Client: Which surface of the target does this nanobody cover?

Consultant: Mainly one helix, rich in lysine and arginine, plus neighbouring loops and the C-terminal tail. The target is a DNA polymerase beta domain protein region from Methanomicrobiaceae. All structures and binding effects here are computed predictions, not laboratory measurements.

Client: The target sequence is: MYQMCRINIEESEGSFESLKLEIKRLAGKIRLRWNVERIILYGSVARGDYNEASDVDLLVVADFKERFHKRPGEIMEMTELPVEAICYTKEEFGEMLKRQNSFVCTILDEGILI

The starting nanobody is: DVQLVESGGGLVQAGGSLRLSCAASGFTVNDYEMYWGRQAPGKGREWVSFIEAGSDYTAYASSVKGRFTISRDNAKNTLYLQMNNLKPEDTALYYCAKLDDEGFIVDVSWGQGTQVTVSS

Folding the sequences together gives this model.
């Protein structure tokens, strides 16, 4: 007899608290790894309309020494969460703000600082 | 104020053991999620282990799982890291850290660290 792992409706509040806790732990590990200017949670999890297929969308601004495409991989290794991370140095982020990049501006407007 | 003081580091041969201590003041260790982290020479910092606030739940980085054990002593307000079967790649400055959060906002406070050197 198999019991499938499913989100229990009566424990949906507990499921959100568990997700929130894992996001906080990830933020902690990121801050331990790099000197972080900011971490922003955005997308469906930030809006509260996530499901089992949703990614955890993060914007991370920190003192990355790694090449741009390598940065998300280190973050993904810190967690079992399905993270999609966009990682800028302070300088890169400053340039995106100076140019008023619409993607970055939307994240700043809609995201949650963590 | 919050203060974290690490001790117990030293020089040890590969295969050996050390126990690190982190004496905390200005807060109660059991009330916070507490971490051990490390920074090897010429490398970035990495998390090693954490212990959950108010519980015995613990987690470890894959590189140390099965060899390191985090614990705390609430009477002494002290965090420990028992390190067994040490390897040269465990050579690093080890520090404890306090995870502080409010809502989603996360902050980390850490000490100055204690050096662990593992000779081959």
């Amino acid at each position: 007899m198999y019991q499938m792992c499913r989100i229990n409706i009566e424990e949906s509040e507990g499921s959100f608290e568990s997700l929130k806790l894992e996001i906080k732990r990830l933020a902690g590990k990121i801050r331990l790894r790099w000197n972080v200017e900011r971490i922003i949670l955005y997308g469906s999890v930030a809006r509260g309309d996530y499901n089992e297929a949703s990614d955890v969308d993060l914007l991370v601004v920190a003192d990355f020494k790694e090449r741009f495409h390598k940065r998300p991989g280190e973050i993904m290794e810190m967690t079992e969460l399905p993270v999609e991370a966009i990682c800028y140095t302070k300088e890169e982020f400053g340039e995106m703000l100076k140019r008023q990049n619409s993607f970055v501006c939307t994240i700043l407007d809609e995201g949650i600082l963590i | 104020d919050v203060q974290l003081v690490e001790s117990g580091g030293g020089l040890v041969q590969a295969g050996g053991s050390l126990r690190l201590s982190c004496a905390a003041s200005g807060f109660t260790v059991n009330d916070y999620e507490m971490y051990w982290g490390r920074q090897a020479p010429g490398k970035g910092r990495e998390w090693v282990s954490f212990i959950e606030a108010g519980s015995d739940y613990t987690a470890y980085a894959s590189s140390v799982k099965g060899r390191f054990t985090i614990s705390r002593d609430n009477a002494k307000n002290t965090l420990y890291l028992q390190m067994n079967n040490l390897k040269p790649e465990d050579t690093a400055l080890y520090y404890c850290a306090k995870l502080d959060d409010e809502g989603f906002i996360v902050d980390v406070s850490w000490g100055q660290g204690t050096q662990v050197t593992v000779s081959s």

How are the trials compared?

Consultant: Each is judged against the working design, the best so far, and only improvements are carried forward. Numbering is sequential along each chain, not an antibody scheme.

Client: How would you categorise the nanobody swap Tyr35 to Glu, in CDR1?

Consultant: As strongly affinity-reducing in the prediction. Tyr35 rests against target Leu32, whereas the variant has no reliable placement. A charged side chain probably makes a poor partner for leucine.

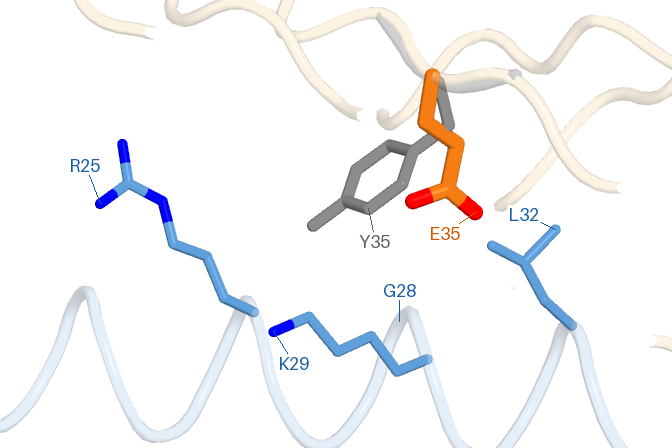
Tyr35 to Glu, overlaid on the earlier pose, with the old side chain gray, the new one orange, and target Arg25, Gly28, Lys29 and Leu32 blue. The close-ups each come from a single predicted structure, whose polar contacts are dashed; the text follows the consensus of the predictions, so the two can differ.

Client: Is Ile105 to Val, in CDR3, likely to gain or lose affinity?

Consultant: Likely neither; predicted affinity holds. Both side chains only graze target Leu113 and Ile114, so losing a carbon seems to matter little. Ile105 stays.

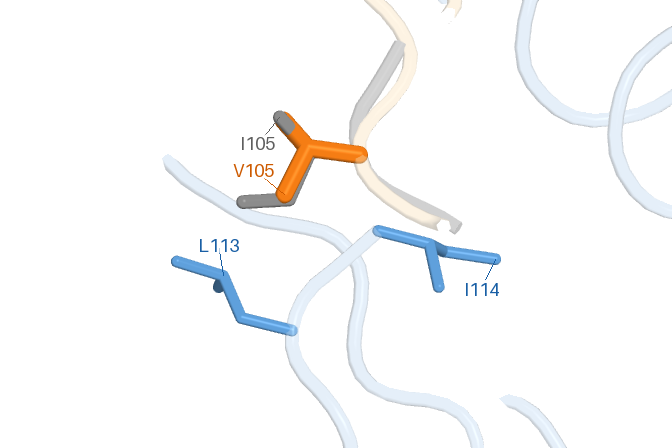
Ile105 to Val beside target Leu113 and Ile114.

Client: Take Phe50 to Gln with Phe104 to Tyr: better binder, worse, or equivalent?

Consultant: A far worse binder, as modelled. Phe50 in CDR2 lies against target Arg25 and Lys29, while Phe104 in CDR3 occupies a largely hydrophobic target patch including Phe16, Ile23, Leu41 and Ile112. No dependable complex emerges afterwards. Burying a hydroxyl could be costly, but neither swap can be singled out.

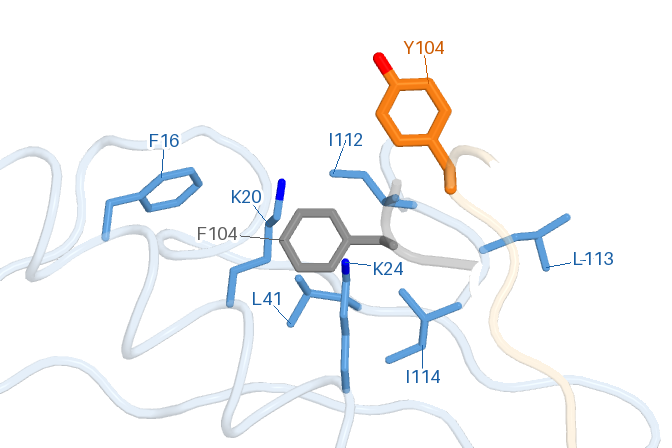
Phe104 to Tyr, overlaid on the earlier pose, near target Phe16, Leu41, Ile112 and Ile114.

Client: Where does Asp101 to Glu, in CDR3, fall?

Consultant: It is predicted to reduce affinity. Asp101 forms a salt bridge with target Lys24, and with glutamate the binding mode becomes uncertain. The charge is unchanged, and the contacts do not explain the loss.

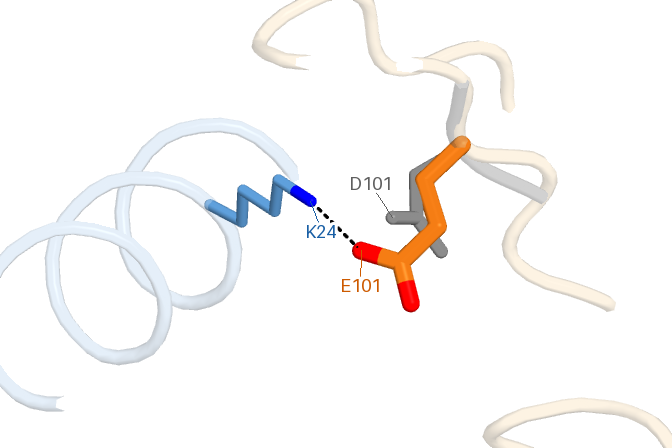
Asp101 to Glu beside target Lys24.

Client: Would Glu52 to Arg, in CDR2, gain or lose affinity?

Consultant: It is expected to lose a great deal. Glu52 pairs with target Arg25, while the variant cannot be placed confidently. Repulsion between the two arginines is a plausible cause.

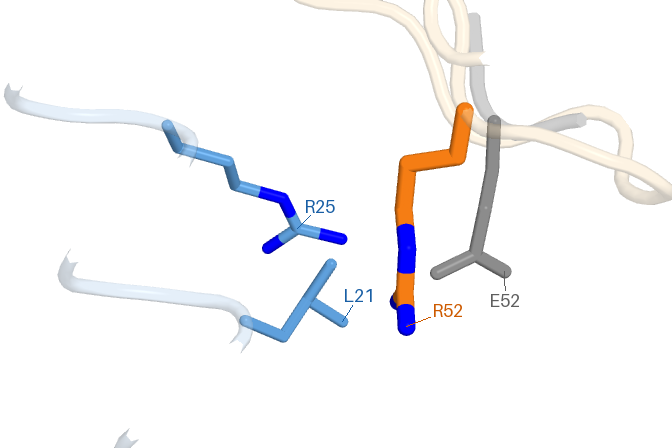
Glu52 to Arg near target Leu21 and Arg25.

Client: Do Phe50 to Glu and Ile105 to Ala together make a better or worse binder?

Consultant: A better one, by prediction, and both enter the working design. Glu50 gives up the ring's contact with target Arg25 but stays against Lys29, adding a salt bridge that suits this basic helix. Ala105, like isoleucine, only brushes the target's tail.

Elsewhere, binder Tyr35 gains a hydrogen bond to the backbone of target Arg25, binder Tyr35 and Val108 meet target Gly28, and binder Phe104 loses target Ile23. The credit belongs to the swaps as a pair.

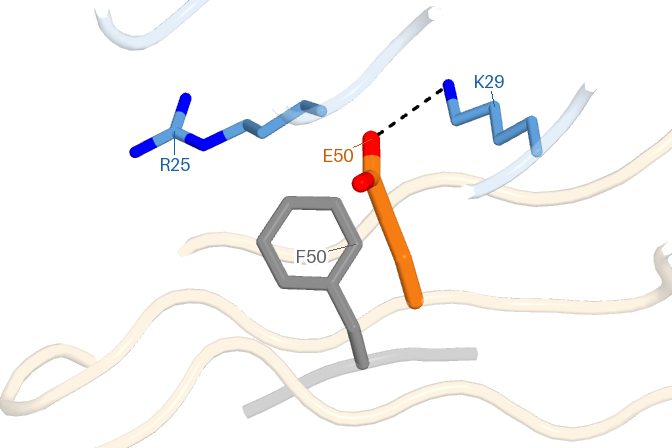
Phe50 to Glu beside target Arg25 and Lys29.

Client: How would you class Val108 to Phe, in CDR3?

Consultant: As sharply reducing predicted affinity. Valine fits against target Gly28, Arg31 and Leu32; phenylalanine yields no convincing complex. The ring is probably too large so close to the helix.

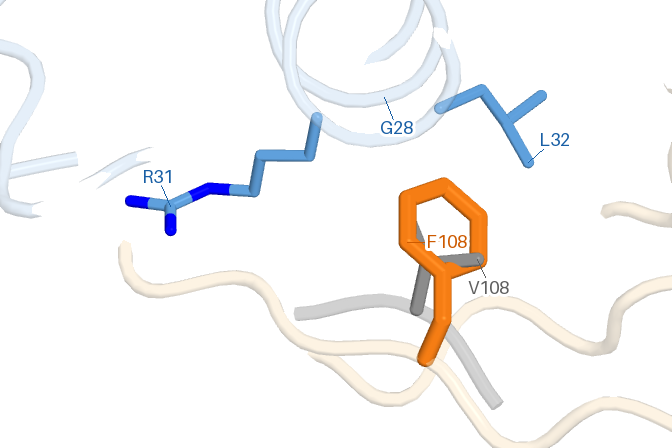
Val108 to Phe near target Gly28, Arg31 and Leu32.

Client: Should affinity rise or fall with Leu99 to Glu, in CDR3?

Consultant: It is predicted to fall steeply. Leu99 leans on target Lys24, and although glutamate might seem a natural partner, no trustworthy pose results. Leucine may be covering the lysine's hydrocarbon stem.

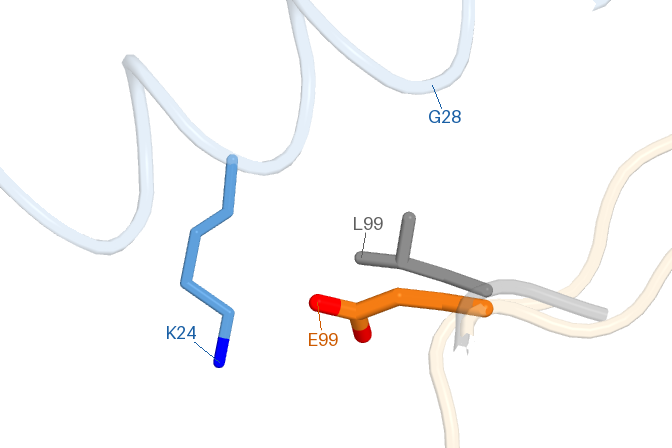
Leu99 to Glu near target Lys24 and Gly28.

Client: Is Ala105 to Trp better, worse, or equivalent?

Consultant: A worse binder in the model. Alanine hardly reaches target Leu113 and Ile114, and tryptophan leaves the placement in doubt. Even this lightly engaged position may have limited room.

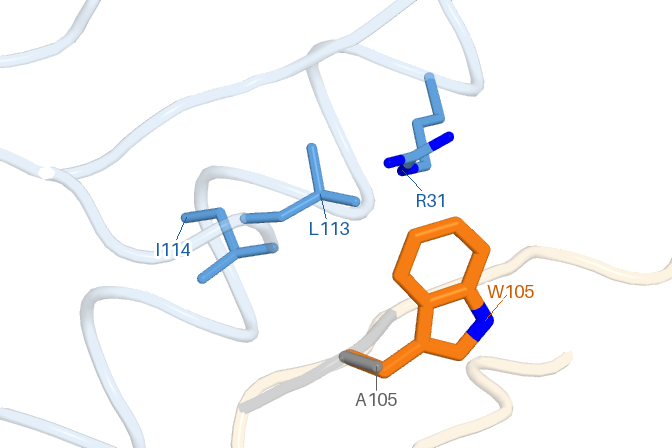
Ala105 to Trp near target Arg31, Leu113 and Ile114.

Client: Which category fits Glu33 to Tyr, in CDR1, with Ala97 to Phe, in CDR3?

Consultant: Strongly affinity-reducing, as computed. Glu33 has a salt bridge to target Arg25, and Ala97 skims target Leu32. The variant has no settled pose; lost charge, added bulk or both could be responsible.

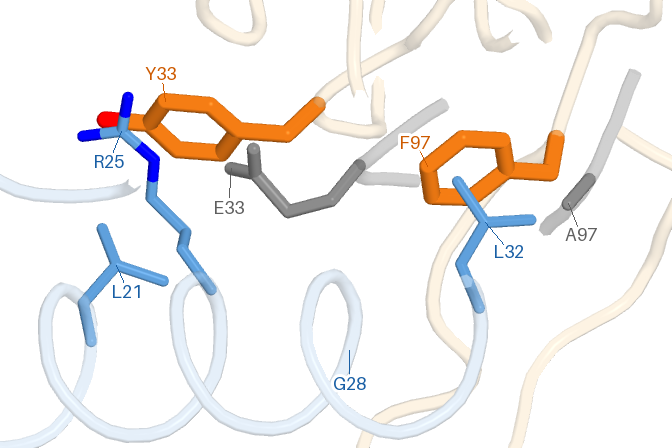
Glu33 to Tyr and Ala97 to Phe near target Leu21, Arg25, Gly28 and Leu32.

Client: Does Val106 to Leu, in CDR3, stand to gain or lose?

Consultant: To lose much of its predicted affinity. Val106 nestles against target Lys24, Ala27 and Ile114, its backbone hydrogen-bonded to target Arg31. Leucine gives no reliable arrangement, suggesting a space too snug for it.

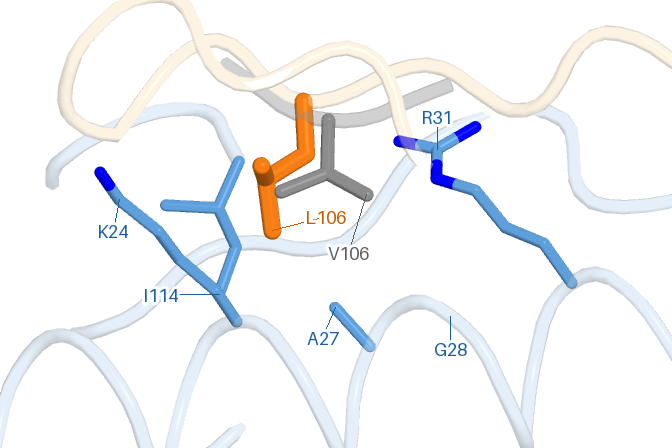
Val106 to Leu among target Lys24, Ala27, Arg31 and Ile114.

Client: On the present working design, is Tyr35 to Glu better or worse?

Consultant: Again a far worse predicted binder. Tyrosine now touches target Gly28, Lys29 and Leu32 and hydrogen-bonds to the Arg25 backbone. Glutamate, which gives no credible pose, offers neither the ring nor the hydrogen-bond donor.

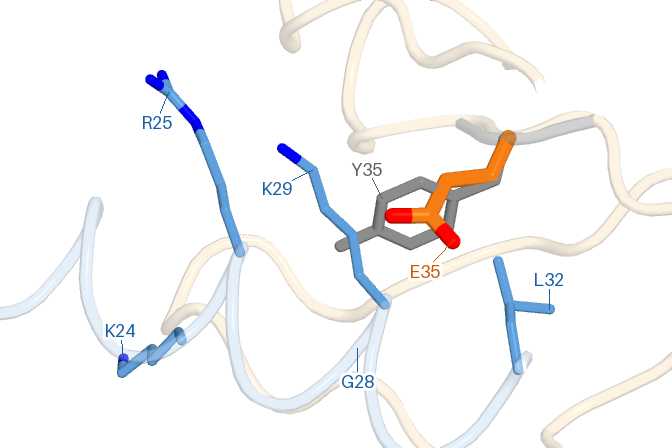
Tyr35 to Glu, overlaid on the earlier pose, near target Arg25, Gly28, Lys29 and Leu32.

Client: How would you categorise Val106 to Lys?

Consultant: As greatly reducing modelled affinity. Valine's fit against target Lys24, Ala27 and Ile114 gives way to an uncertain complex. As with leucine, size may be the trouble, here with positive charge added near basic target residues.

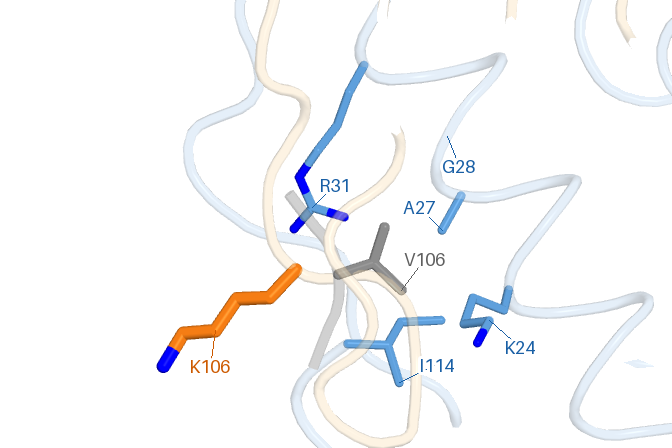
Val106 to Lys among target Lys24, Ala27, Arg31 and Ile114.

Client: Is a gain or a loss likelier for Leu99 to Tyr?

Consultant: A large loss is predicted. Leucine's contact with target Lys24 is replaced by no clear binding mode. Together with the glutamate result, this suggests a preference for a moderately sized, nonpolar side chain.

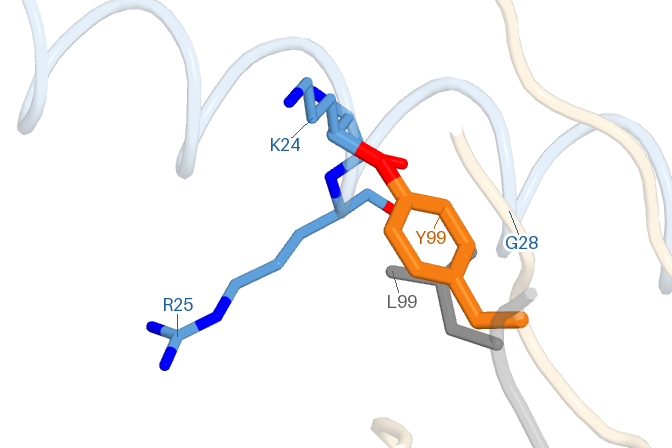
Leu99 to Tyr near target Lys24, Arg25 and Gly28.

Client: How does Glu52 to Asp compare as a binder?

Consultant: Worse, by prediction. Aspartate keeps the salt bridge to target Arg25 but no longer lies along that side chain, perhaps because it is a carbon shorter.

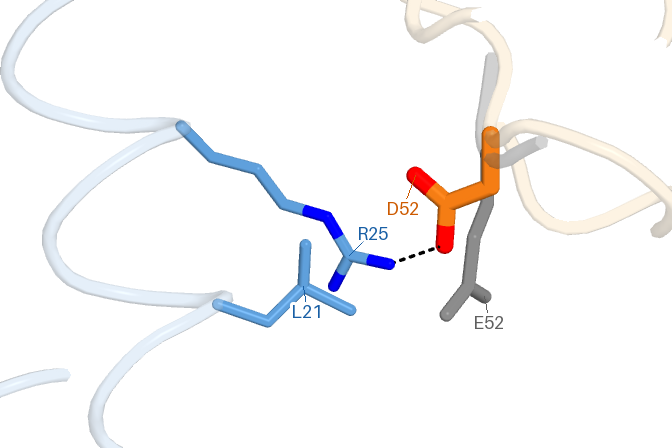
Glu52 to Asp near target Leu21 and Arg25.

Client: Is Asp101 to Gln enhancing, reducing or neutral?

Consultant: Heavily affinity-reducing in the model. Aspartate pairs with target Lys24, while glutamine leaves the complex unresolved. A neutral amide cannot form that salt bridge, which probably matters.

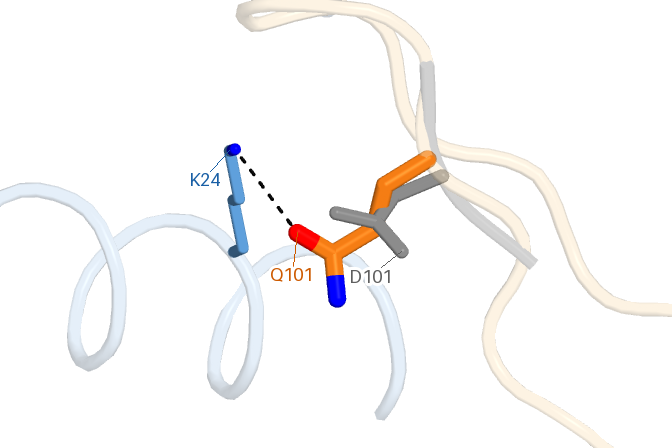
Asp101 to Gln beside target Lys24.

Client: Would Asp101 to Glu gain or lose on the present working design?

Consultant: It is expected to gain affinity, and it is kept. Glu101 preserves both the contact and the salt bridge with target Lys24. Binder Glu50 adds a salt bridge to target Arg25, and binder Phe104 picks up target Ile23 and Lys24. The same swap fared worse before Glu50 and Ala105 arrived, so its value appears to depend on the surrounding sequence.

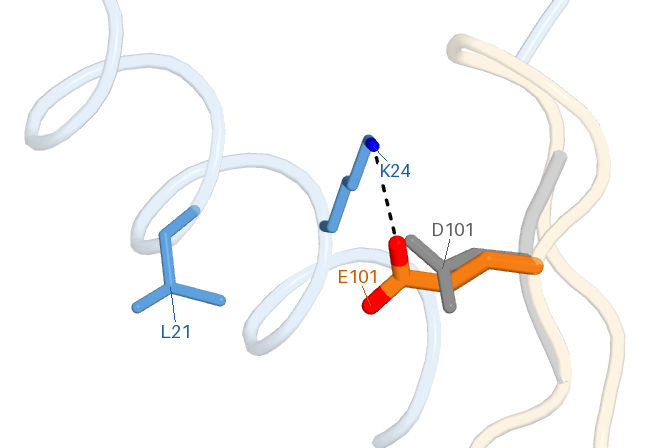
Asp101 to Glu near target Leu21 and Lys24.

Client: With that in place, is Leu99 to Glu better, worse, or equivalent?

Consultant: Still a far worse binder, as predicted. Leucine remains against target Lys24, and glutamate again gives no dependable pose. An acid seems unable to replace this nonpolar contact.

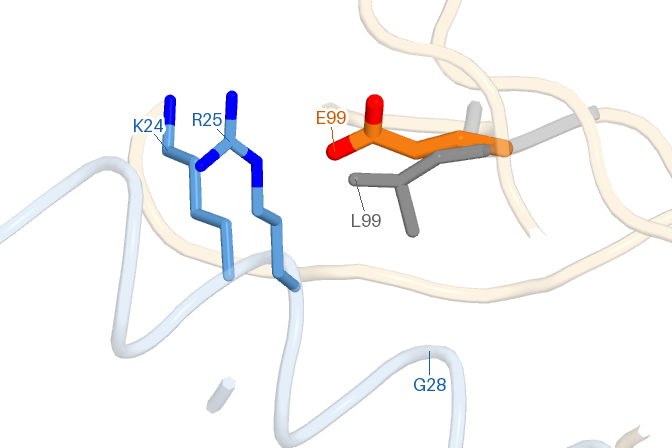
Leu99 to Glu near target Lys24, Arg25 and Gly28.

Client: How would you class Glu52 to Gly?

Consultant: As strongly affinity-enhancing in the prediction, so it joins the working design. By now Glu52 only grazes target Leu21 and Arg25, and glycine just brushes Arg25. Binder Glu50 loses its salt bridge to target Arg25 and its close packing against Lys29, though it still pairs with that lysine's charge. These contacts do not explain the gain. Glycine might let the loop relax once the side chain has little to do.

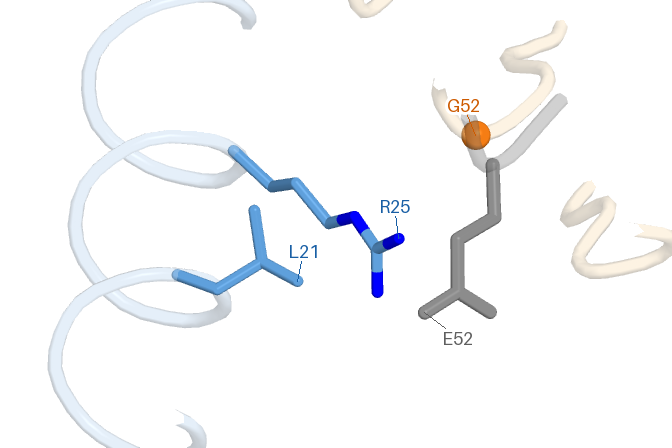
Glu52 to Gly near target Leu21 and Arg25.

Client: Which design comes out best overall?

Consultant: The one carrying Phe50 to Glu, Glu52 to Gly, Asp101 to Glu and Ile105 to Ala. It is predicted to bind far better than the start, with a confidently modelled interface.

Its sequence is: DVQLVESGGGLVQAGGSLRLSCAASGFTVNDYEMYWGRQAPGKGREWVSEIGAGSDYTAYASSVKGRFTISRDNAKNTLYLQMNNLKPEDTALYYCAKLDEEGFAVDVSWGQGTQVTVSS

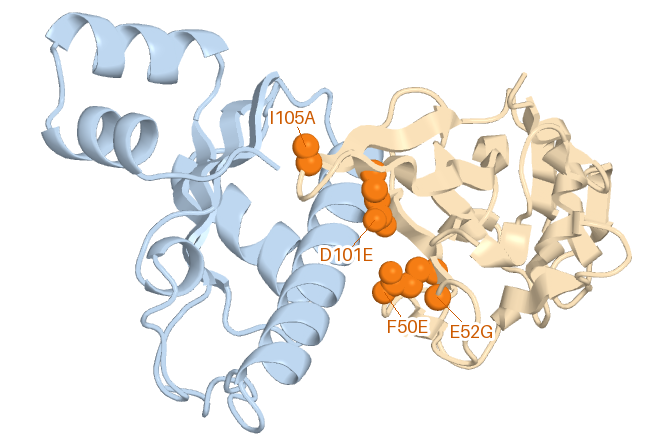
The whole final complex, with the target pale blue, the binder pale orange and side chains that differ from the start as orange spheres.

Client: What does this target want from a binder?

Consultant: The predictions favor acids facing the basic helix: binder Glu33, Glu50 and Glu101 opposite target Arg25, Lys29 and Lys24, respectively. They also favor close nonpolar contacts, with binder Tyr35, Leu99, Val106 and Val108 along the helix and Phe104 in the hydrophobic patch. Binder framework residues Arg45, Trp47 and Trp110 contact the region around target Leu32, though no swap tests them.

Small residues suit binder positions 52 and 105 in the final setting. The predictions discourage extra bulk at 99, 105, 106 and 108, positive charge at 52 or 106, and a neutral amide at 101. However basic the target is, they also argue against acids at 35 and 99, where a well-fitting uncharged side chain appears to matter more.